# Reviewing an antibody Fv against a bacterial carbohydrate-binding protein

A tryptophan in a strand of this bacterial carbohydrate-binding protein is the landmark of the site, with aspartates, glycines and a loop phenylalanine nearby. The binder is an antibody Fv. All structures and binding effects here are computed predictions, not experimental findings.

Target: MKETTPDTGGGQDVGGIDSQDWIAFGNVQIPRTGTYLVEYRVATPNNNGKISLDINSGATVLGEIDVPNTGSFASYRTVSHVVQITAGTYQFGLYAVTGGFDLNWWKITQLY

Starting design: VH: EVQLQQSGPELVKPGASVKMSCKASGYTFTDYRMHWVKQKPGQGLEWIGYIRPADGETKYNEKFKGKATLTSDKSSSTAYMELSSLTSEDSAVYYCARRRSFNYWGQGTLVTVSA VL: DIVMTQSPATLSVTPGDRVSLSCRASQSIYSNLHWYRQKSHESPRLLIKYATRLESGIPSRFSGSGSGSDFTLSINSVEPEDVGVYYCQNTSQYPFTFGSGTKLEIK

A model of the two together, with the target as the first chain:
């Protein structure tokens, strides 16, 4: 499996995410249609966080993932899910269906 | 309905400190960060920083570190900002505003620093 | 810090005119851009969020366009109540930064 990784969420920490926050990330080139691993580095003492990953400003939802309780806002863990993406260049959106977590970074990596 | 009610105007002397309040109602105070914004008369807006009421975490614009101190009280649903070592450059209206896209704003607190 | 540059500084118009206000970021902020109107003696009010999304309760004559570093707020038929100062705001990264504003006046 050859990795062609669009690097998103790099540079500065994203920070704290409140419920119903939406944050846009870069014109990310997805070179091949296929299966992608999406990773989120999160911290929260809350049990109910949920992220919805989208393209086209929310018109297409690629997937959702629960944000687990990591023990505290200082204790980071990486959570991940797998999504299908058609080749193209997109502005990705991270929507907090339920917030109350900190997001350090996120990353998307081609699996297939 | 969401409301952010700020404390009244302050007339203070140079070198003093002032503490103002922003009382929230109509939503769960601990679910959203509270931001603070400065506006000098006839001028634009400057972001000061935020506080997360759930645990007291703060973030400051570097320009305001040492000048502004943000605190909150969960039991009264109130955010506070204290400004220290006041100079005429601190004369402004100060707003509180809720969450990343500021969909609700307080009415502003006028601070006038006068010798 | 991301610098937000608004132009023009002042825009004088006749009611019914279609107007466009420009906001440019010193680096890409994608769609993490919000527009506010501040009427005289009032707090700012959110008009457009995420560059293009009309906030609930805001008249449909307001619209936003752009992404990346160039953004436009449009008013398709200016009304007298639209007088005020319009600010754009970066929320792509901290510190959050505002443009210097565009003052909209009626001739």
């Amino acid at each position: 499996m050859k990795e062609t990784t669009p690097d998103t969420g790099g540079g500065q920490d994203v920070g704290g995410i409140d419920s119903q926050d939406w944050i846009a990330f870069g014109n990310v080139q997805i070179p091949r249609t296929g299966t992608y691993l999406v990773e989120y580095r999160v911290a929260t003492p809350n049990n109910n966080g949920k992220i919805s990953l989208d393209i086209n400003s929310g018109a297409t939802v690629l997937g959702e993932i629960d944000v687990p309780n990591t023990g505290s806002f200082a204790s980071y863990r990486t959570v991940s899910h797998v999504v299908q993406i058609t080749a193209g260049t997109y502005q990705f959106g991270l929507y907090a269906v339920t917030g109350g977590f900190d997001l350090n970074w996120w990353k998307i990596t081609q699996l297939y | 309905e969401v409301q952010l009610q700020q404390s009244g105007p302050e007339l203070v002397k140079p070198g003093a400190s002032v503490k103002m309040s922003c009382k929230a109602s109509g939503y769960t105070f601990t679910d959203y960060r509270m931001h603070w914004v400065k506006q000098k008369p006839g001028q634009g807006l400057e972001w000061i920083g935020y506080i997360r009421p759930a645990d007291g975490e703060t973030k400051y614009n570097e320009k305001f570190k040492g000048k502004a101190t943000l605190t909150s009280d969960k039991s009264s649903s109130t955010a506070y900002m204290e400004l220290s070592s006041l100079t005429s450059e601190d004369s402004a209206v100060y707003y509180c505003a809720r969450r990343r896209s500021f969909n609700y704003w307080g009415q502003g607190t006028l601070v006038t620093v006068s010798a | 810090d991301i610098v937000m540059t608004q132009s023009p500084a002042t825009l004088s118009v006749t009611p019914g005119d279609r107007v466009s206000l420009s906001c440019r970021a010193s680096q890409s902020i994608y769609s993490n851009l919000h527009w506010y109107r501040q009427k005289s003696h009032e707090s700012p009010r959110l008009l457009i969020k995420y560059a293009t999304r009309l906030e609930s309760g805001i008249p449909s004559r307001f619209s936003g366009s752009g992404s990346g570093s160039d953004f436009t707020l449009s008013i398709n038929s200016v009304e007298p109540e639209d007088v005020g100062v319009y600010y754009c705001q970066n929320t792509s990264q901290y510190p959050f930064t505002f443009g210097s504003g565009t003052k909209l006046e009626i001739k």

HC and LC mark the binder's heavy and light chains, each numbered sequentially; unprefixed residues belong to the target. At the start, the LC lies along Trp22 to Gly26, while the HC meets Gly16, Asp18, Asp21, Phe73 and Asp102.

## HC Y32K with LC Y30N, N32Q and Y94T

Combining HC Y32K with LC Y30N, N32Q and Y94T ranks far lower than the starting design. The mutant has no reliable pose, so only the old contacts offer clues. HC Tyr32 rests on Asp18, LC Tyr30 covers Ala24 to Gly26, LC Asn32 hydrogen-bonds to the Ala24 backbone, and LC Tyr94 grazes Gln12 and Val14. Removing these rings while lengthening the amide may cost both surface and fit.

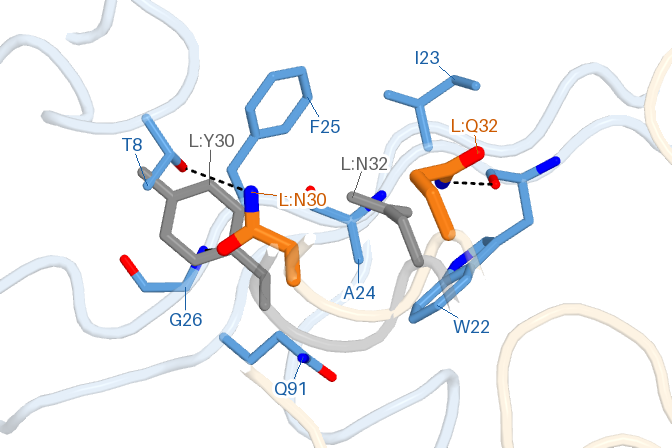
LC Y30N and N32Q near Trp22 to Gly26, with old side chains gray, new ones orange and target residues blue. Each close-up shows one of several predicted models, with close polar atoms joined by dashes; only those that persist from model to model count as bonds in the text.

## LC S31F and Q93E

With LC S31F and Q93E, the Fv is expected to be a much weaker binder, and its placement is uncertain. LC Ser31 in CDR-L1 hydrogen-bonds to Gln91, which a phenylalanine side chain cannot do. LC Gln93 only brushes Gln12, but glutamate there adds negative charge toward an acidic site.

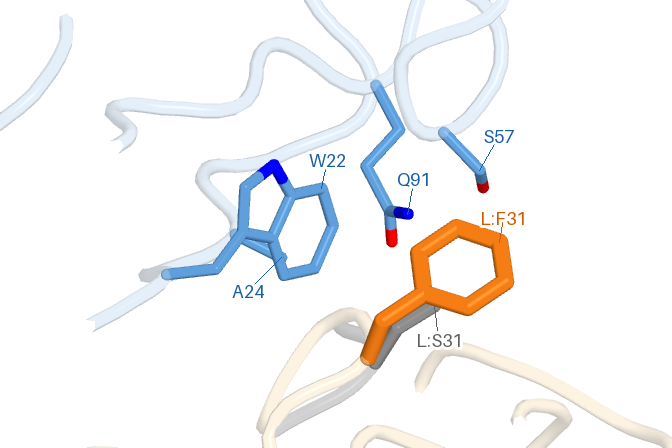
LC S31F laid onto the earlier pose, near Trp22, Ala24, Ser57 and Gln91.

## LC N32T and Y50R

The LC N32T and Y50R mutant ranks far lower, with no dependable pose. LC Tyr50 in CDR-L2 lies against Trp22 and bonds to its backbone. Arginine may fit there less well than a ring, and threonine may be too short to reach the Ala24 backbone.

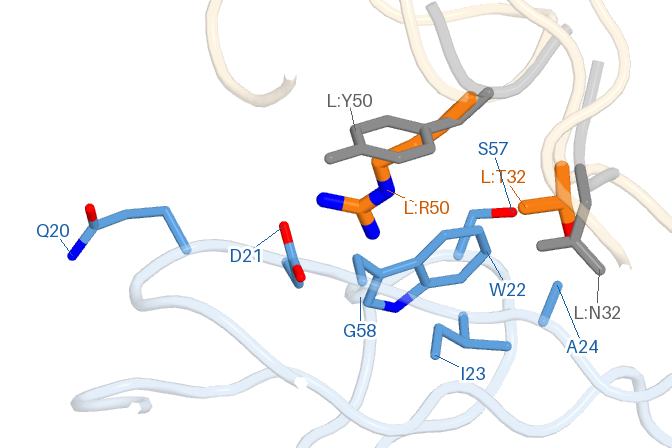
LC Y50R and N32T near Gln20 to Ala24 and Ser57.

## HC R52L and D55M with LC Y30T and N32L

HC R52L and D55M, together with LC Y30T and N32L, give what is expected to be a far weaker binder. No pose is trustworthy. Both original HC residues touch Phe73, and leucine cannot keep the salt bridge from HC Arg52 to Asp102. The LC also gives up a ring and an amide facing Ala24.

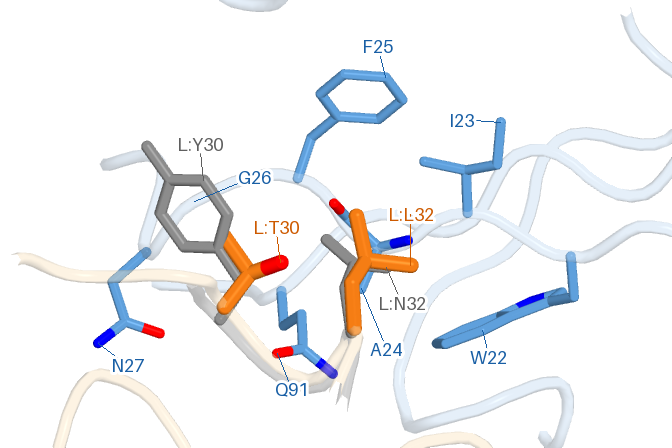
LC Y30T and N32L laid onto the earlier pose, near Trp22 to Asn27.

## LC Q93S and Y94S

Shortening two CDR-L3 side chains through LC Q93S and Y94S ranks far lower and leaves the pose unresolved. The originals only skim Gln12 and Val14, so their contacts do not explain a drop this large.

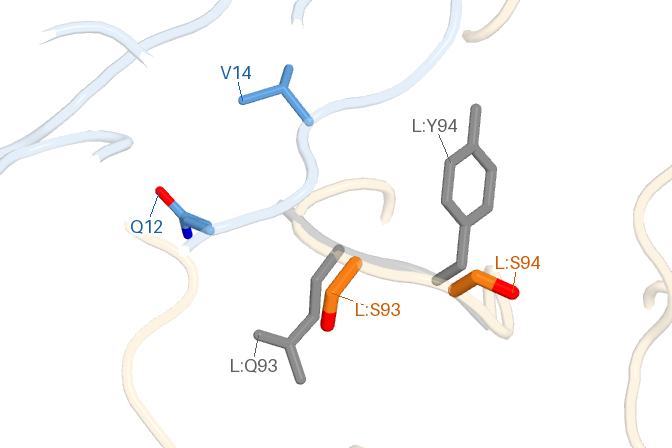
LC Q93S and Y94S near Gln12 and Val14.

## HC Y32F, R33T and R52W with LC R53M

The mutant carrying HC Y32F, R33T and R52W with LC R53M is expected to be a stronger binder and becomes the running best. Where HC Arg52 touched Phe73 and paired with Asp102, tryptophan spreads over Gly16, Ile17, Phe73, Gly100 and Phe101 and hydrogen-bonds to Asp102. An indole plausibly suits this largely nonpolar patch with a polar edge.

HC Thr33 trades salt bridges to Asp18 and Asp21, and contact with Gly16, for a side-chain hydrogen bond to Asp18. HC Phe32 stays on Asp18, while LC Met53 lets go of Ser57. Elsewhere, HC Tyr50 gains the Gly16 backbone, HC Glu57 reaches Phe73 and HC Lys59 pairs with Asp13. No single change can claim the gain.

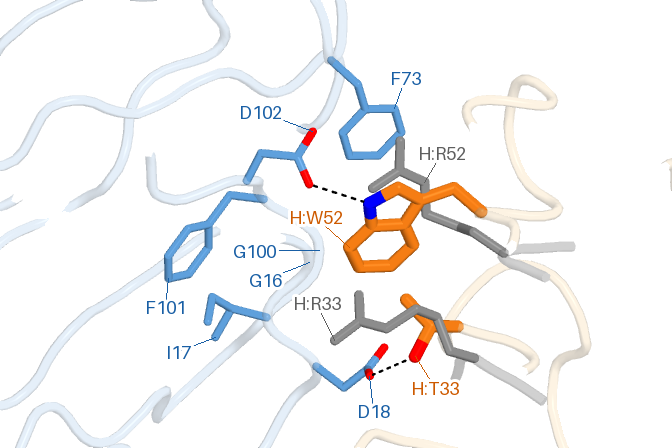
HC R52W and R33T among Gly16, Ile17, Asp18, Phe73, Phe101 and Asp102.

## HC E57D and LC N32I

Pairing HC E57D with LC N32I ranks far below the running best, without a credible pose. Aspartate keeps the negative charge that sits near Asp102, with less reach toward Phe73. Isoleucine cannot supply the asparagine's hydrogen bond to Ala24, a plausible cost.

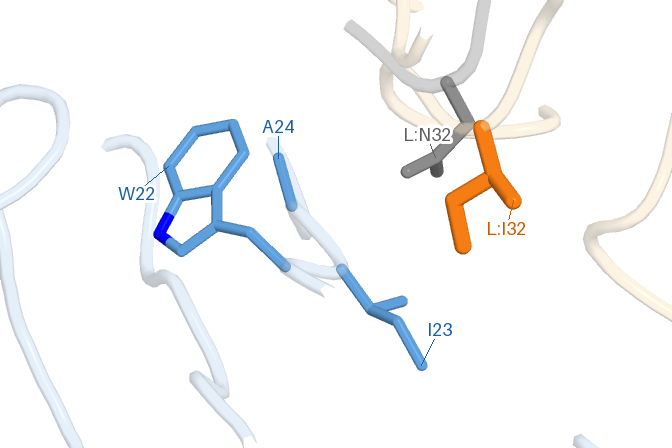
LC N32I beside Trp22, Ile23 and Ala24.

## HC N103D and LC T91Y

HC N103D with LC T91Y ranks higher, and both changes carry forward. LC Thr91 in CDR-L3 has no lasting target contact, whereas tyrosine reaches Ile23 and bonds to the Trp22 backbone. LC Tyr50 also gains a bond to the Gln20 backbone. HC position 103 stays off the target, so the tyrosine's reach is the likelier explanation, though it is not isolated.

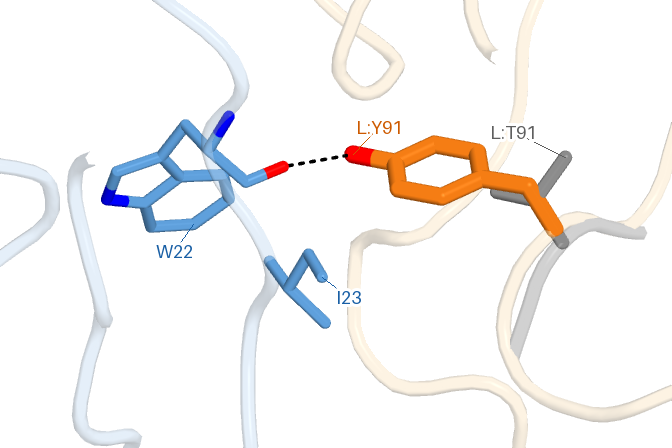
LC T91Y beside Trp22 and Ile23.

## HC D55N and LC Q93R

A weaker binder is expected from HC D55N and LC Q93R. HC position 55 stays against Phe73, and the new arginine leans on Gln12. However, LC Tyr50 and LC Tyr94 lose backbone bonds to Gln20 and Val14, and LC Ser31 leaves Trp22. This suggests a small, unfavorable shift of the LC.

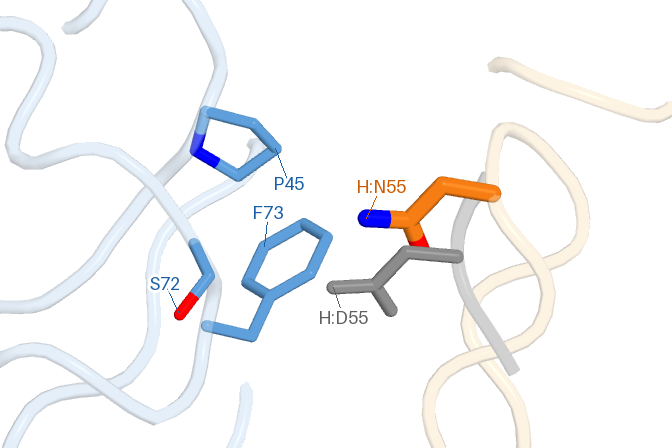
HC D55N near Pro45, Ser72 and Phe73.

## HC F32I with LC S31L, N32H and Y94F

HC F32I with LC S31L, N32H and Y94F ranks much lower, and the mutant cannot be placed reliably. The changes remove a ring from Asp18, the hydroxyls at LC positions that bond to Gln91 and Val14, and the amide facing Ala24. Several lost polar anchors could add up.

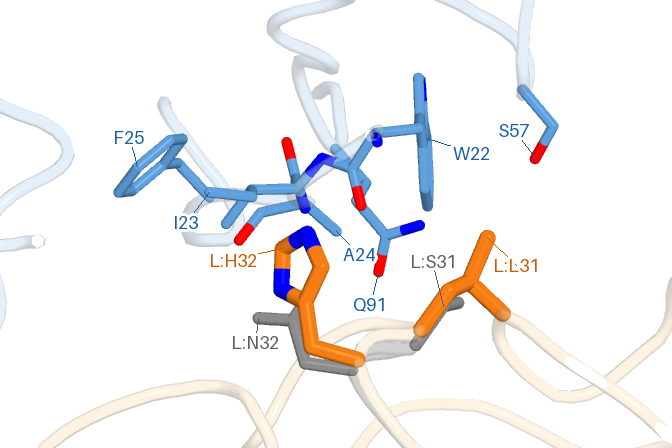
LC N32H and S31L laid onto the earlier pose, near Trp22, Ala24 and Gln91.

## HC R100M and LC Y94M

Introducing methionines through HC R100M and LC Y94M is expected to make a weaker binder. HC Arg100 in CDR-H3 donates hydrogen bonds to the Val14 and Gly16 backbone and touches Asp21; methionine merely grazes this stretch, which seems to call for a donor. LC Met94 bonds to Asp13 through its backbone but loses Val14, and the HC Lys59 salt bridge to Asp13 disappears.

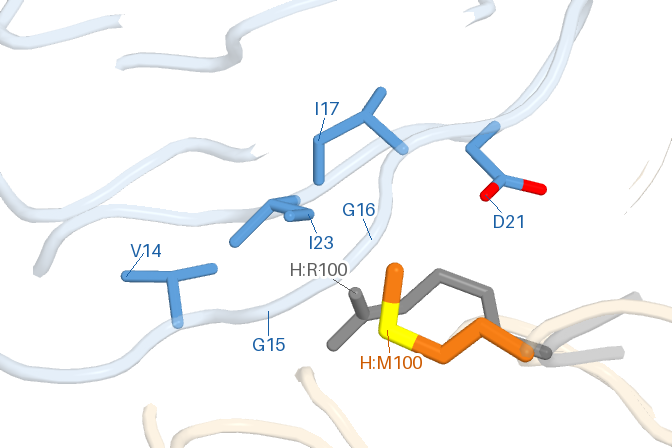
HC R100M near Val14 to Ile17, Asp21 and Ile23.

## HC F32E, Y50D and R99Y with LC Y91F

The combination of HC F32E, Y50D and R99Y with LC Y91F ranks far lower and yields no convincing pose. HC Arg99 normally pairs with Asp21 and bonds to the Ser19 backbone. Removing its charge while placing carboxylates by Asp18 and Gly16 probably repels this acidic stretch. LC Phe91 also lacks the hydroxyl for bonding to Trp22.

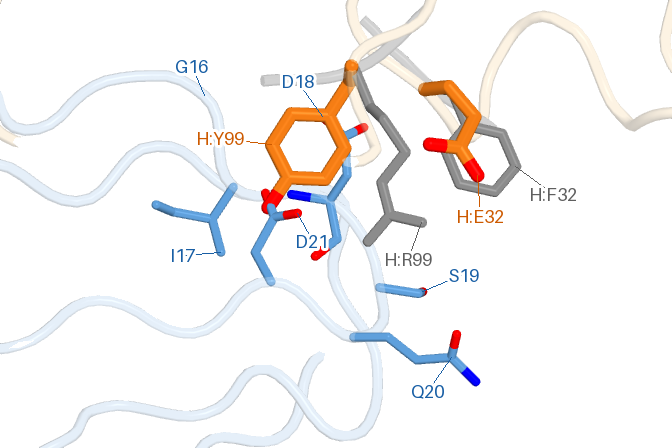
HC R99Y and F32E laid onto the earlier pose, near Gly16 to Asp21.

## HC E57A and LC Y91V

With HC E57A and LC Y91V, the design ranks lower. Alanine still touches Phe73 and removes the like charge near Asp102, but valine reaches neither Trp22 nor Ile23. LC Tyr50 and LC Tyr94 lose their backbone bonds too. Any electrostatic relief appears outweighed by these LC losses.

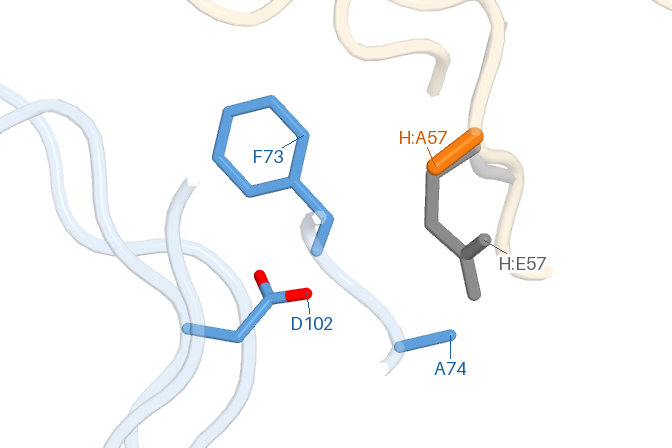
HC E57A near Phe73, Ala74 and Asp102.

## HC T33N and LC S31K

HC T33N plus LC S31K is expected to be a far weaker binder. Asparagine keeps the hydrogen bonds to Asp18 but not the threonine's packing. Lysine bonds to Ser57, giving up the serine's bond to Gln91 and its contact with Trp22, and LC Tyr91 slips off Ile23. Close fit may matter at both positions, though these modest shifts only partly explain the drop.

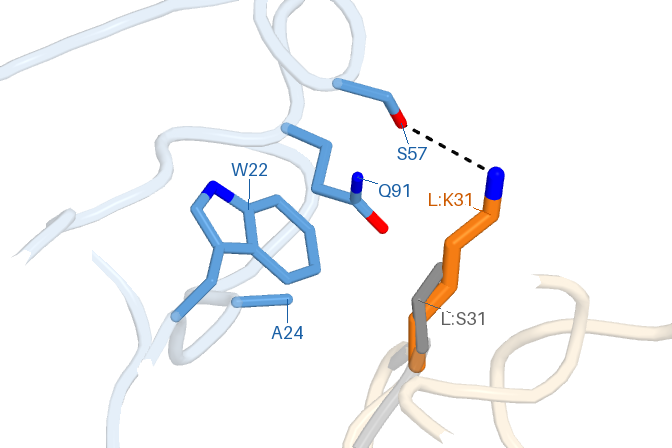
LC S31K near Trp22, Ala24, Ser57 and Gln91.

## HC Y50D and R100K with LC N32K and Y50G

Changing HC Y50D and R100K alongside LC N32K and Y50G ranks far lower, with the pose left in doubt. All of the original residues bond to target backbone, at Gly16, Val14, Ala24 or Gln20. Lysine keeps the arginine's charge without its branched donor group, and glycine leaves no side chain against Trp22.

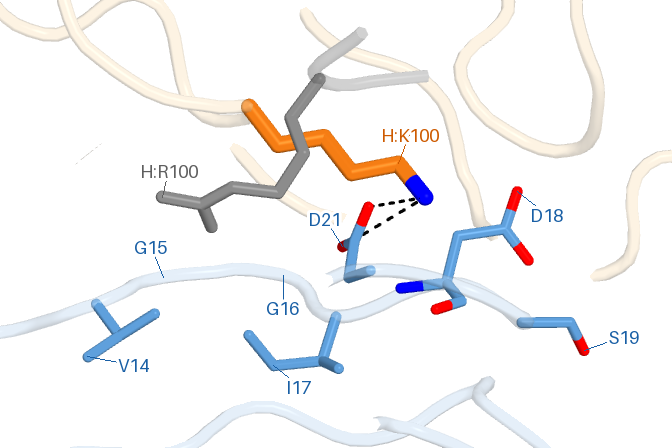
HC R100K near Val14 to Ser19 and Asp21.

## HC F102M and LC S92G

The HC F102M and LC S92G mutant ranks higher and becomes the running best. Neither original residue holds a steady target contact. HC Met102 stays clear, LC Gly92 just brushes Thr8, and LC Tyr94 loses its Val14 bond. These contacts do not explain the gain; altered CDR3 loop shape is one possibility.

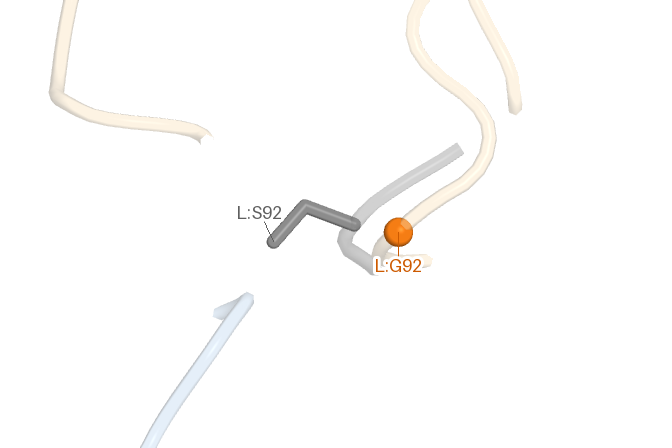
LC S92G, with no target residue close enough to be drawn.

## The resulting design and what the target asks for

The best design carries HC Y32F, R33T, R52W, F102M and N103D with LC R53M, T91Y and S92G. It is expected to be a far stronger binder than the start, and its modelled interface is confident.

Final design: VH: EVQLQQSGPELVKPGASVKMSCKASGYTFTDFTMHWVKQKPGQGLEWIGYIWPADGETKYNEKFKGKATLTSDKSSSTAYMELSSLTSEDSAVYYCARRRSMDYWGQGTLVTVSA VL: DIVMTQSPATLSVTPGDRVSLSCRASQSIYSNLHWYRQKSHESPRLLIKYATMLESGIPSRFSGSGSGSDFTLSINSVEPEDVGVYYCQNYGQYPFTFGSGTKLEIK

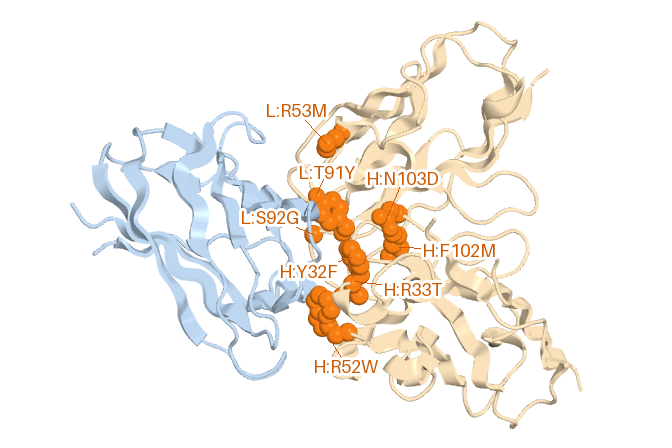
The whole final complex, with the target pale blue, the binder pale orange and side chains that differ from the start as orange spheres.

The predictions favor a binder that combines aromatic packing with hydrogen bonds to exposed target backbone, although changes always come in groups and individual preferences remain inferences. On the HC, they favor tryptophan at 52 for the Phe73 patch, phenylalanine at 32 and a compact threonine at 33 against Asp18, and tyrosine at 50 for Gly16. Positive donors suit the acidic stretch: HC Lys59 for Asp13, HC Arg99 for Asp21 and HC Arg100 for the Val14 and Gly16 backbone.

On the LC, they favor tyrosines at 30, 50, 91 and 94, a small serine at 31 facing Gln91, and asparagine at 32 for Ala24. Every mutant that replaces this asparagine loses a reliable pose. The predictions also argue against bulk at LC 31, stripping these tyrosines of their rings or hydroxyls, and adding negative charge beside Asp18 and Asp21.